Q: What surface does this antibody Fv cover on its target, UPF0235 protein KGY41_05715 from Desulfovermiculus?

The target sequence is: MYKADQCIQPQSQGCQIRIWVQPGAKKTELAGLYQGCIKVRLKAPPVDNKANRELVAFLAHTLGLKPRHIRLTSGQNSRKKIFHIQMDAQPDVSSLRRALCP

The starting design is: VH: EVQLVESGPALVKPTQTLTLTCSFSGFSLSTLGVEVSWIRQPPGKALEWLALIYNTVQGTYITYSSSLKTRLTISKDTSKSQVVLTMTNMDPVDTATYYCARELYDPYTDDDYFDLWGRGTLVTVSS VL: QPVLTQPPSASGTPGQRVTISCSGSSSNIGANAVSWYQQVPGTAPKLLIYGNDKRSSGVPDRFSGSKSATSASLAISGLQSEDEADYYCAAIDDSLDDVIVFGGGTKLTVL

The two are predicted to dock like this:
Amino acid sequence: MYKADQCIQPQSQGCQIRIWVQPGAKKTELAGLYQGCIKVRLKAPPVDNKANRELVAFLAHTLGLKPRHIRLTSGQNSRKKIFHIQMDAQPDVSSLRRALCP
Amino acid sequence: EVQLVESGPALVKPTQTLTLTCSFSGFSLSTLGVEVSWIRQPPGKALEWLALIYNTVQGTYITYSSSLKTRLTISKDTSKSQVVLTMTNMDPVDTATYYCARELYDPYTDDDYFDLWGRGTLVTVSS
Amino acid sequence: QPVLTQPPSASGTPGQRVTISCSGSSSNIGANAVSWYQQVPGTAPKLLIYGNDKRSSGVPDRFSGSKSATSASLAISGLQSEDEADYYCAAIDDSLDDVIVFGGGTKLTVL
Repeated sequence: MYKADQCIQPQSQGCQIRIWVQPGAKKTELAGLYQGCIKVRLKAPPVDNKANRELVAFLAHTLGLKPRHIRLTSGQNSRKKIFHIQMDAQPDVSSLRRALCP
Repeated sequence: EVQLVESGPALVKPTQTLTLTCSFSGFSLSTLGVEVSWIRQPPGKALEWLALIYNTVQGTYITYSSSLKTRLTISKDTSKSQVVLTMTNMDPVDTATYYCARELYDPYTDDDYFDLWGRGTLVTVSS
Repeated sequence: QPVLTQPPSASGTPGQRVTISCSGSSSNIGANAVSWYQQVPGTAPKLLIYGNDKRSSGVPDRFSGSKSATSASLAISGLQSEDEADYYCAAIDDSLDDVIVFGGGTKLTVL
């Protein structure tokens, strides 16, 4: 069983988060943990960059950030995606966990 | 009622530090997507954005005007519904009306705009 | 020099249509949404348009906004005497560490 702290790892100027995408959903929503990732059901179809843009907007909304602070670093064409969340302060993993794993 | 009110000195001498307070009501910076900015306008001249501040789940985010960032400090007190701007080494060219404004940002549409402005406060810098 | 370029003045007679341009670059208007503000002399600015073409609450539908490539436009149809004001465009500029930039302003005179 994966823990939320396996999905969120602090870095020097932010943190890394691991996302598992389930595309084609009726609404975009957090869906718990799956295989060491935060699972997100995504409304957009799994084609090109549309799904990635919707996911970035959803994460920005959830975290109170702007999309430019959320950078896809791995998995552009994969269900398993890795993002860097840019932050100027030392990251507080507990706050991210509460927002992403309610 | 939703409003913002600027306060601070009307007169500052060159080299002094200006401290301005934006007191607001009817909204909270704890609401994600709600921001407060400072904008100034020298008499008869254009608007110039200075700084913004808002909350994330990680805490406070701040951005400054690139040309003025070494002179500016912005902070907030969410419990008092206040935002404070400090500007160092004031010069007569900094004479302006200073506004605080609520900024709304929607990450789905990428809309970013100042929907509510304070009345402004004139700060004169003279020797 | 403001990052966004507006004509310094514009004029029209009541009932006419006036357009105010706002020219930017790929890092500001080309990448980010434009907002427009009206400032009646002696007062604070007031939001007219956000998201390129969306009217703020209470703004008459004779005000409209548009954007094409790196330029934005504010149009005022059915010009009225109370439209005499300064008009500013604004956008985020990605190249300036995501700072907000204003146009230089356009003084609209109603003749």

A: It covers a helix ending at Leu63, the Gly64–Lys66 loop and the short helical turn after it, and a neighboring patch near the C-terminus. All structures and binding outcomes here are computed, not measured. Binder residues carry H: or L: for the heavy or light chain, target residues have no prefix, and numbering is sequential along each chain. Each step is compared with the reference, the best design so far.

Q: Is H:Val57→Ile, in CDR-H2, likely to make the binder stickier?

A: No, likely far less sticky. The valine rests against Leu63 and Ala99, and its backbone hydrogen-bonds to that of Leu63. Isoleucine yields no reliable pose, so a snug fit with no room for another carbon is only an inference.

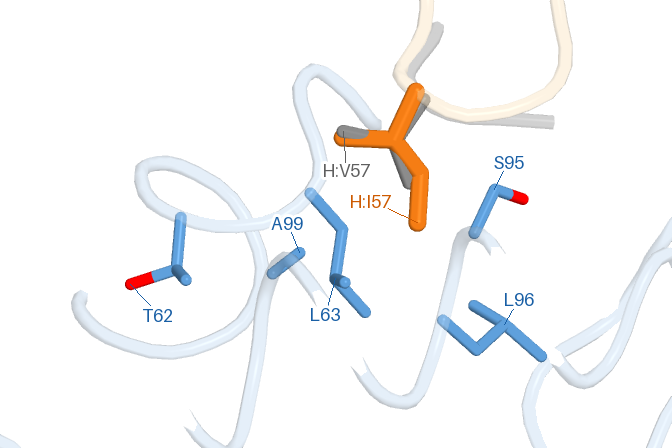
H:Val57→Ile near Leu63, Leu96 and Ala99, with the old side chain gray, the new one orange and target residues blue. Only one of the repeated predictions is pictured each time, with dashes for its possible hydrogen bonds; the text counts only contacts that most of the models share.

Q: Does L:Asp98→Gly, in CDR-L3, improve affinity?

A: No, predicted affinity is steady. The aspartate forms a salt bridge with Arg68, which glycine hardly reaches, and H:Gln58 also loses some contact with Asp92. The charge pair appears dispensable, but the starting design remains the reference.

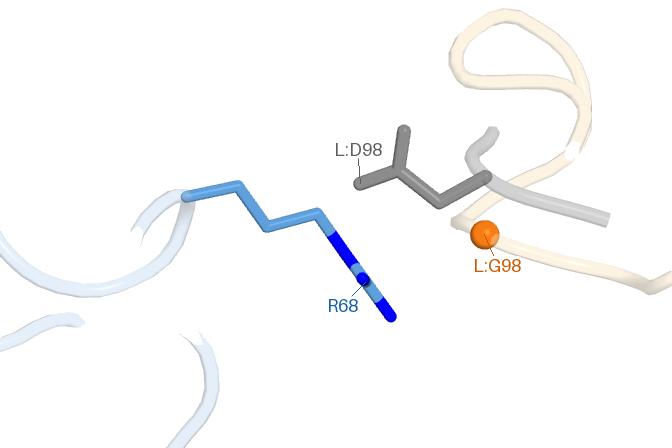
L:Asp98→Gly beside Arg68.

Q: Should I expect H:Gly33→Arg together with H:Asp110→Glu to change binding?

A: Yes, for the better, in the prediction. The CDR-H1 glycine has no lasting contact, whereas arginine lies against His61 and hydrogen-bonds to its side chain and backbone. H:110, in CDR-H3, only grazes Pro67 with either acid. Arginine is the plausible contributor, though this step cannot separate them. Both enter the reference.

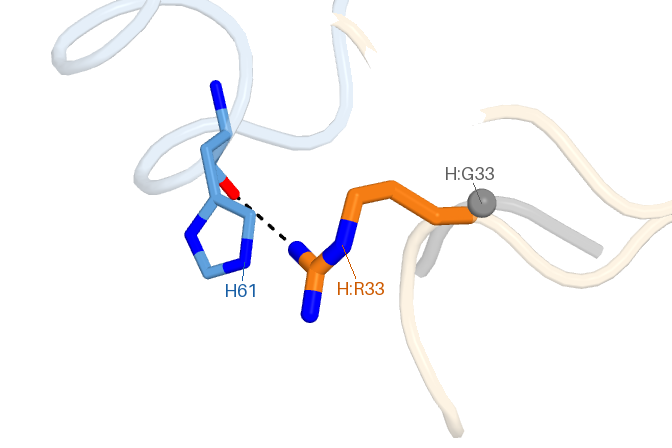
H:Gly33→Arg beside His61.

Q: Is H:Pro107→Leu, in CDR-H3, likely to make the binder stickier?

A: No, likely much less sticky. Proline nestles against Ala60, His61 and Pro67, while the leucine variant cannot be placed with confidence. The compact ring may both fit this spot and hold the loop in shape.

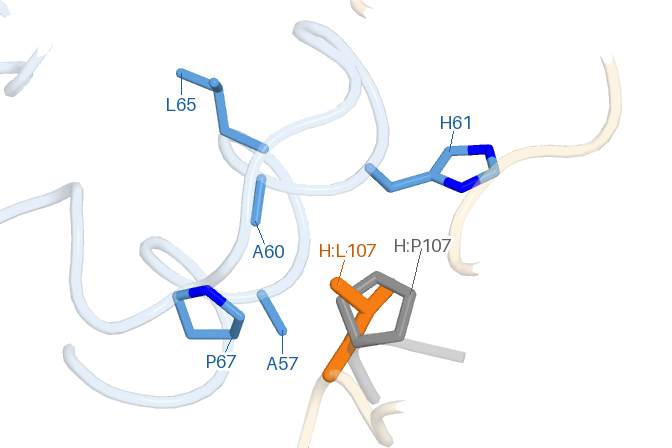
H:Pro107→Leu near Ala60, His61 and Pro67.

Q: Does H:Tyr108→Met, next along that loop, improve affinity?

A: Yes, predicted affinity improves. Both side chains touch Ala57, Phe58 and His61. With methionine, H:Asp106 gains a hydrogen bond to His61 and H:Pro107 reaches Ala57, although H:Asp112 loses its salt bridge to Lys66. A slimmer, flexible side chain may let the loop settle against the helix. This becomes the reference.

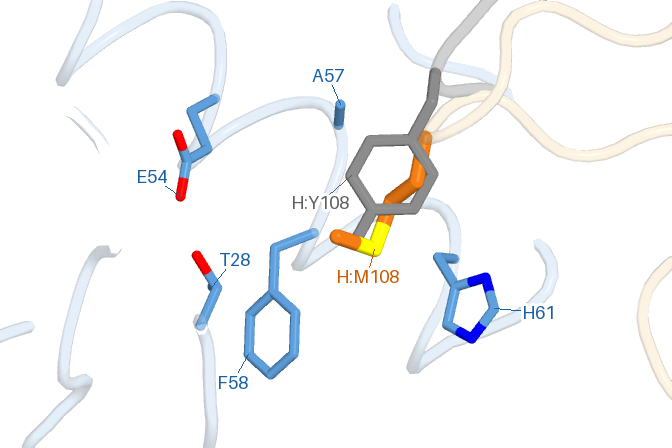
H:Tyr108→Met near Ala57, Phe58 and His61.

Q: Should I expect H:Tyr61→Phe, in CDR-H2, to leave binding intact or change it?

A: Leave it intact, by the prediction. Either ring sits against Leu65 and His69, suggesting that the hydroxyl adds little here. The reference keeps tyrosine.

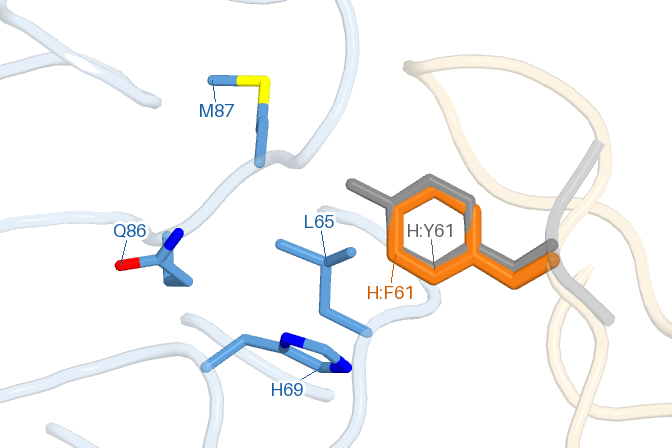
H:Tyr61→Phe near Leu65 and His69.

Q: Is H:Glu35→Gly, in CDR-H1, likely to make the binder stickier?

A: No, likely unchanged. The glutamate's salt bridge to Lys66 disappears, but H:Glu103 forms one instead, and H:Tyr105 gains contact and a hydrogen bond with the Gly64 backbone. These may compensate for the loss. The reference keeps glutamate.

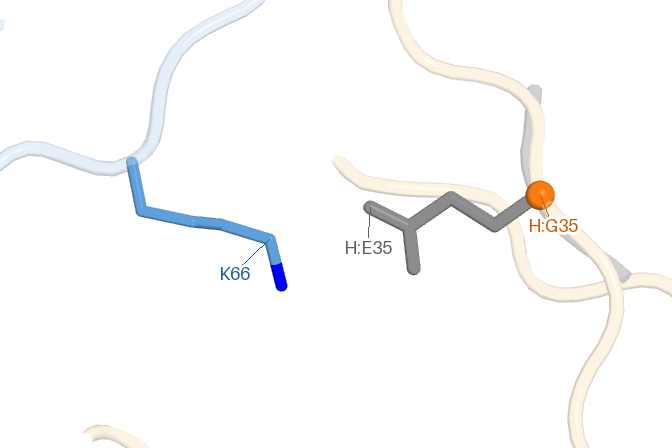
H:Glu35→Gly beside Lys66.

Q: Does H:Arg33→Gly together with H:Gln58→Gly improve affinity?

A: No, predicted affinity drops. The arginine's bonds to His61 vanish. In CDR-H2, the glutamine's contacts with Met87, Asp92 and Leu96 shrink to a backbone hydrogen bond with Asp92. The binder shifts: H:Tyr54 gains hydrogen bonds to Lys66 and His69, while H:Thr56, H:Asp106 and H:Pro107 lose contacts. Either substitution could be responsible, and neither is kept.

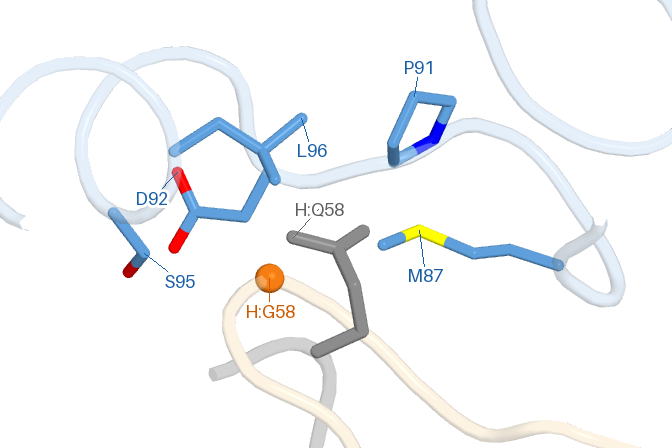
H:Gln58→Gly near Met87, Asp92 and Leu96.

Q: Should I expect H:Asp106→Asn, in CDR-H3, to change binding?

A: No, it is predicted to stay intact. The aspartate hydrogen-bonds to His61, which the neutral asparagine only brushes, while H:Tyr61 gains a hydrogen bond to the Gln86 backbone. The lost bond seems minor or offset. The reference stands.

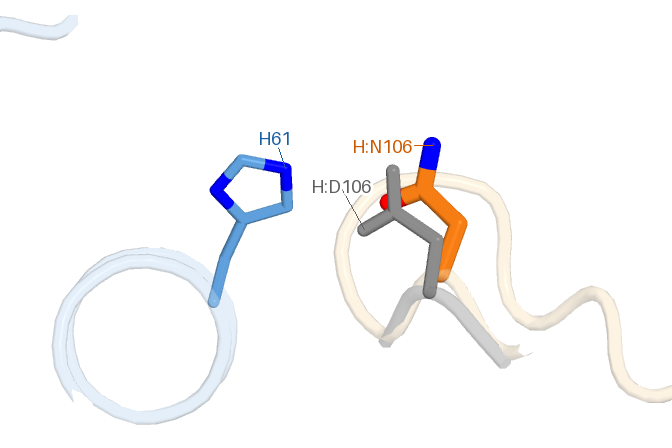
H:Asp106→Asn beside His61.

Q: Is H:Asn55→Asp, in CDR-H2, likely to make the binder stickier?

A: No, likely about the same. Both residues merely skim Gly64, so the added charge has no evident partner on the target. Asparagine stays.

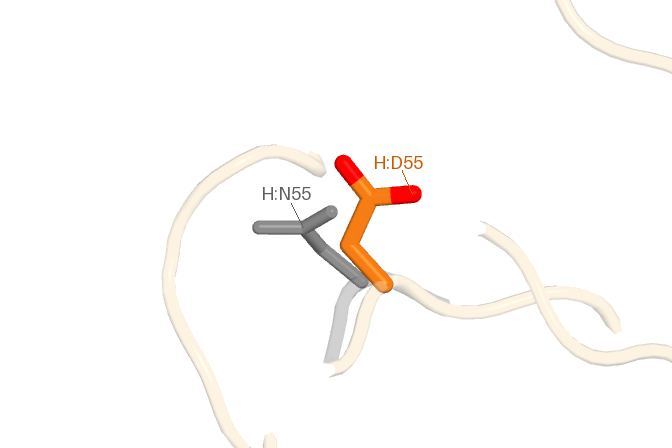
H:Asn55→Asp, with no target residue close enough to be drawn.

Q: Does H:Leu32→Asn, in CDR-H1, improve affinity?

A: No, predicted affinity drops sharply. Leucine lies against Gly64, where the absence of a side chain allows a close approach to the backbone. Asparagine gives no dependable pose. A polar amide may be a poor replacement for that nonpolar cover, or may unsettle the binder's loop.

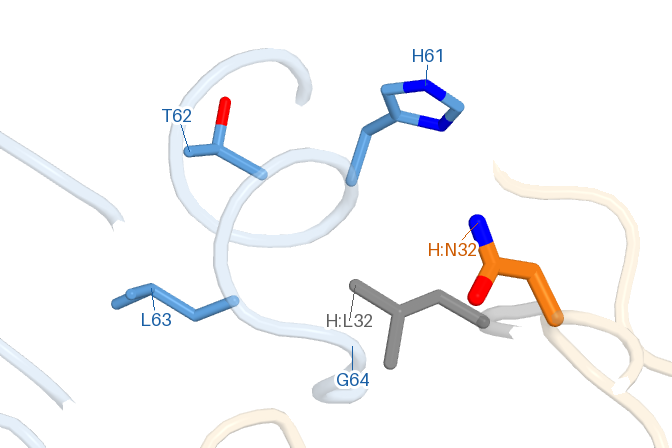
H:Leu32→Asn near Leu63 and Gly64.

Q: Should I expect H:Gln58→Leu to leave binding intact or change it?

A: Change it, for the better, according to the model. Glutamine touches Met87 and Leu96 and hydrogen-bonds to the Asp92 backbone. Leucine contacts Ile85, Met87, Pro91 and Leu96, and bonds to Asp92 through its own backbone. H:Val57 also reaches Ser95 and Leu96, and H:Tyr61 bonds to the Gln86 backbone. This largely hydrophobic pocket seems to prefer a nonpolar occupant. Leucine joins the reference.

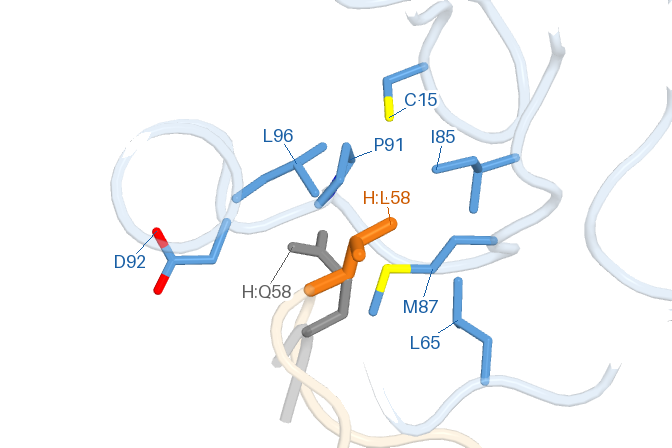
H:Gln58→Leu among Ile85, Met87, Pro91, Asp92 and Leu96.

Q: Is H:Arg33→Trp together with L:Ile92→Phe likely to make the binder stickier?

A: No, likely far less sticky. Tryptophan touches His61, Gly64 and Leu65 but lacks the arginine's hydrogen bonds. In CDR-L3, phenylalanine reaches Arg68, where isoleucine has no regular contact. H:Tyr61 and H:Glu103 gain polar partners, yet H:Val57, H:Leu58 and H:Tyr61 each lose a nonpolar contact. The bulky rings may disturb the fit, though neither can be singled out. Both are dropped.

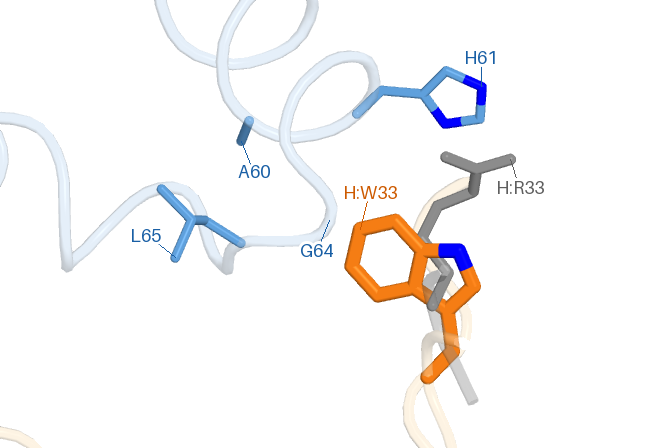
H:Arg33→Trp near His61, Gly64 and Leu65.

Q: Does H:Tyr105→His together with H:Pro107→Gln, both in CDR-H3, improve affinity?

A: No, predicted affinity falls steeply. Histidine keeps the tyrosine's contact with Lys66 but loses Gly64, including the hydrogen bond. Glutamine bonds to His61 but gives up the proline's contacts with Ala60 and Pro67. H:Met108 also loses Ala57 and His61, and new salt bridges to Lys66 and Arg68 apparently cannot compensate. Either substitution may be the cause, and the reference is unchanged.

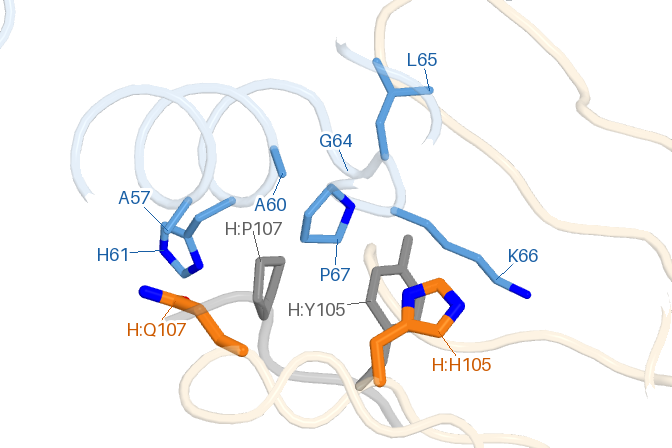
H:Tyr105→His and H:Pro107→Gln near Ala60, His61, Gly64, Lys66 and Pro67.

Q: Should I expect H:Tyr105→Lys to change binding?

A: Yes, much for the worse, in the prediction. Tyrosine spans Gly64 and Lys66 and bonds to the Gly64 backbone, whereas lysine leaves the pose uncertain. Repulsion from Lys66 is possible, but the loss of the tyrosine's shape and hydrogen bond would also fit the histidine result. Tyrosine stays.

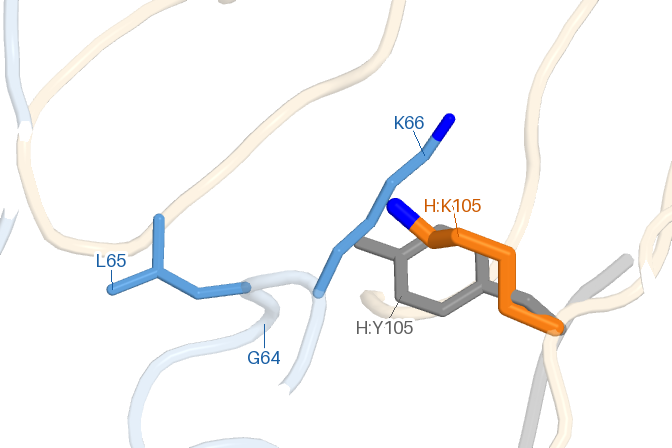
H:Tyr105→Lys near Gly64, Leu65 and Lys66.

Q: Which design comes out best overall?

A: The one carrying H:Gly33→Arg, H:Gln58→Leu, H:Tyr108→Met and H:Asp110→Glu. It is predicted to bind far better than the start, with a confidently modelled interface.

Its sequence is: VH: EVQLVESGPALVKPTQTLTLTCSFSGFSLSTLRVEVSWIRQPPGKALEWLALIYNTVLGTYITYSSSLKTRLTISKDTSKSQVVLTMTNMDPVDTATYYCARELYDPMTEDDYFDLWGRGTLVTVSS VL: QPVLTQPPSASGTPGQRVTISCSGSSSNIGANAVSWYQQVPGTAPKLLIYGNDKRSSGVPDRFSGSKSATSASLAISGLQSEDEADYYCAAIDDSLDDVIVFGGGTKLTVL

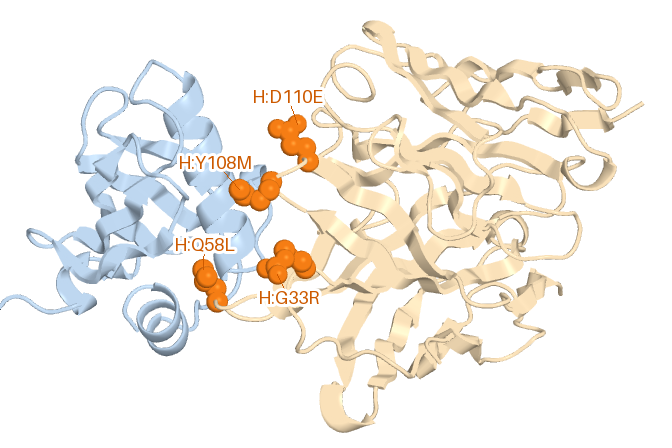
The final complex, with the target pale blue, the binder pale orange and side chains that differ from the start as orange spheres.

Q: What does this target want from a binder?

A: The predictions favor close, mostly nonpolar contact from the heavy chain. That means leucine at H:58 in the pocket of Ile85, Met87, Pro91 and Leu96, with valine at H:57 against Leu63. Along the helix bearing Ala57 and His61, they favor proline at H:107 and flexible methionine at H:108. Around Gly64, they favor leucine at H:32 and tyrosine at H:105. Arginine at H:33, hydrogen-bonding to His61, also looks useful, though it is never varied alone.

Individual acidic residues seem to matter less. L:Asp98, H:Glu35 and H:Asp106 can each be replaced with little predicted effect, although Lys66 finds another partner when H:Glu35 goes. Either tyrosine or phenylalanine serves at H:61.

The predictions argue against enlarging H:Val57, replacing H:Pro107, putting a polar amide at H:32 or putting lysine at H:105. They also disfavor the pairing of bulky rings at H:33 and L:92.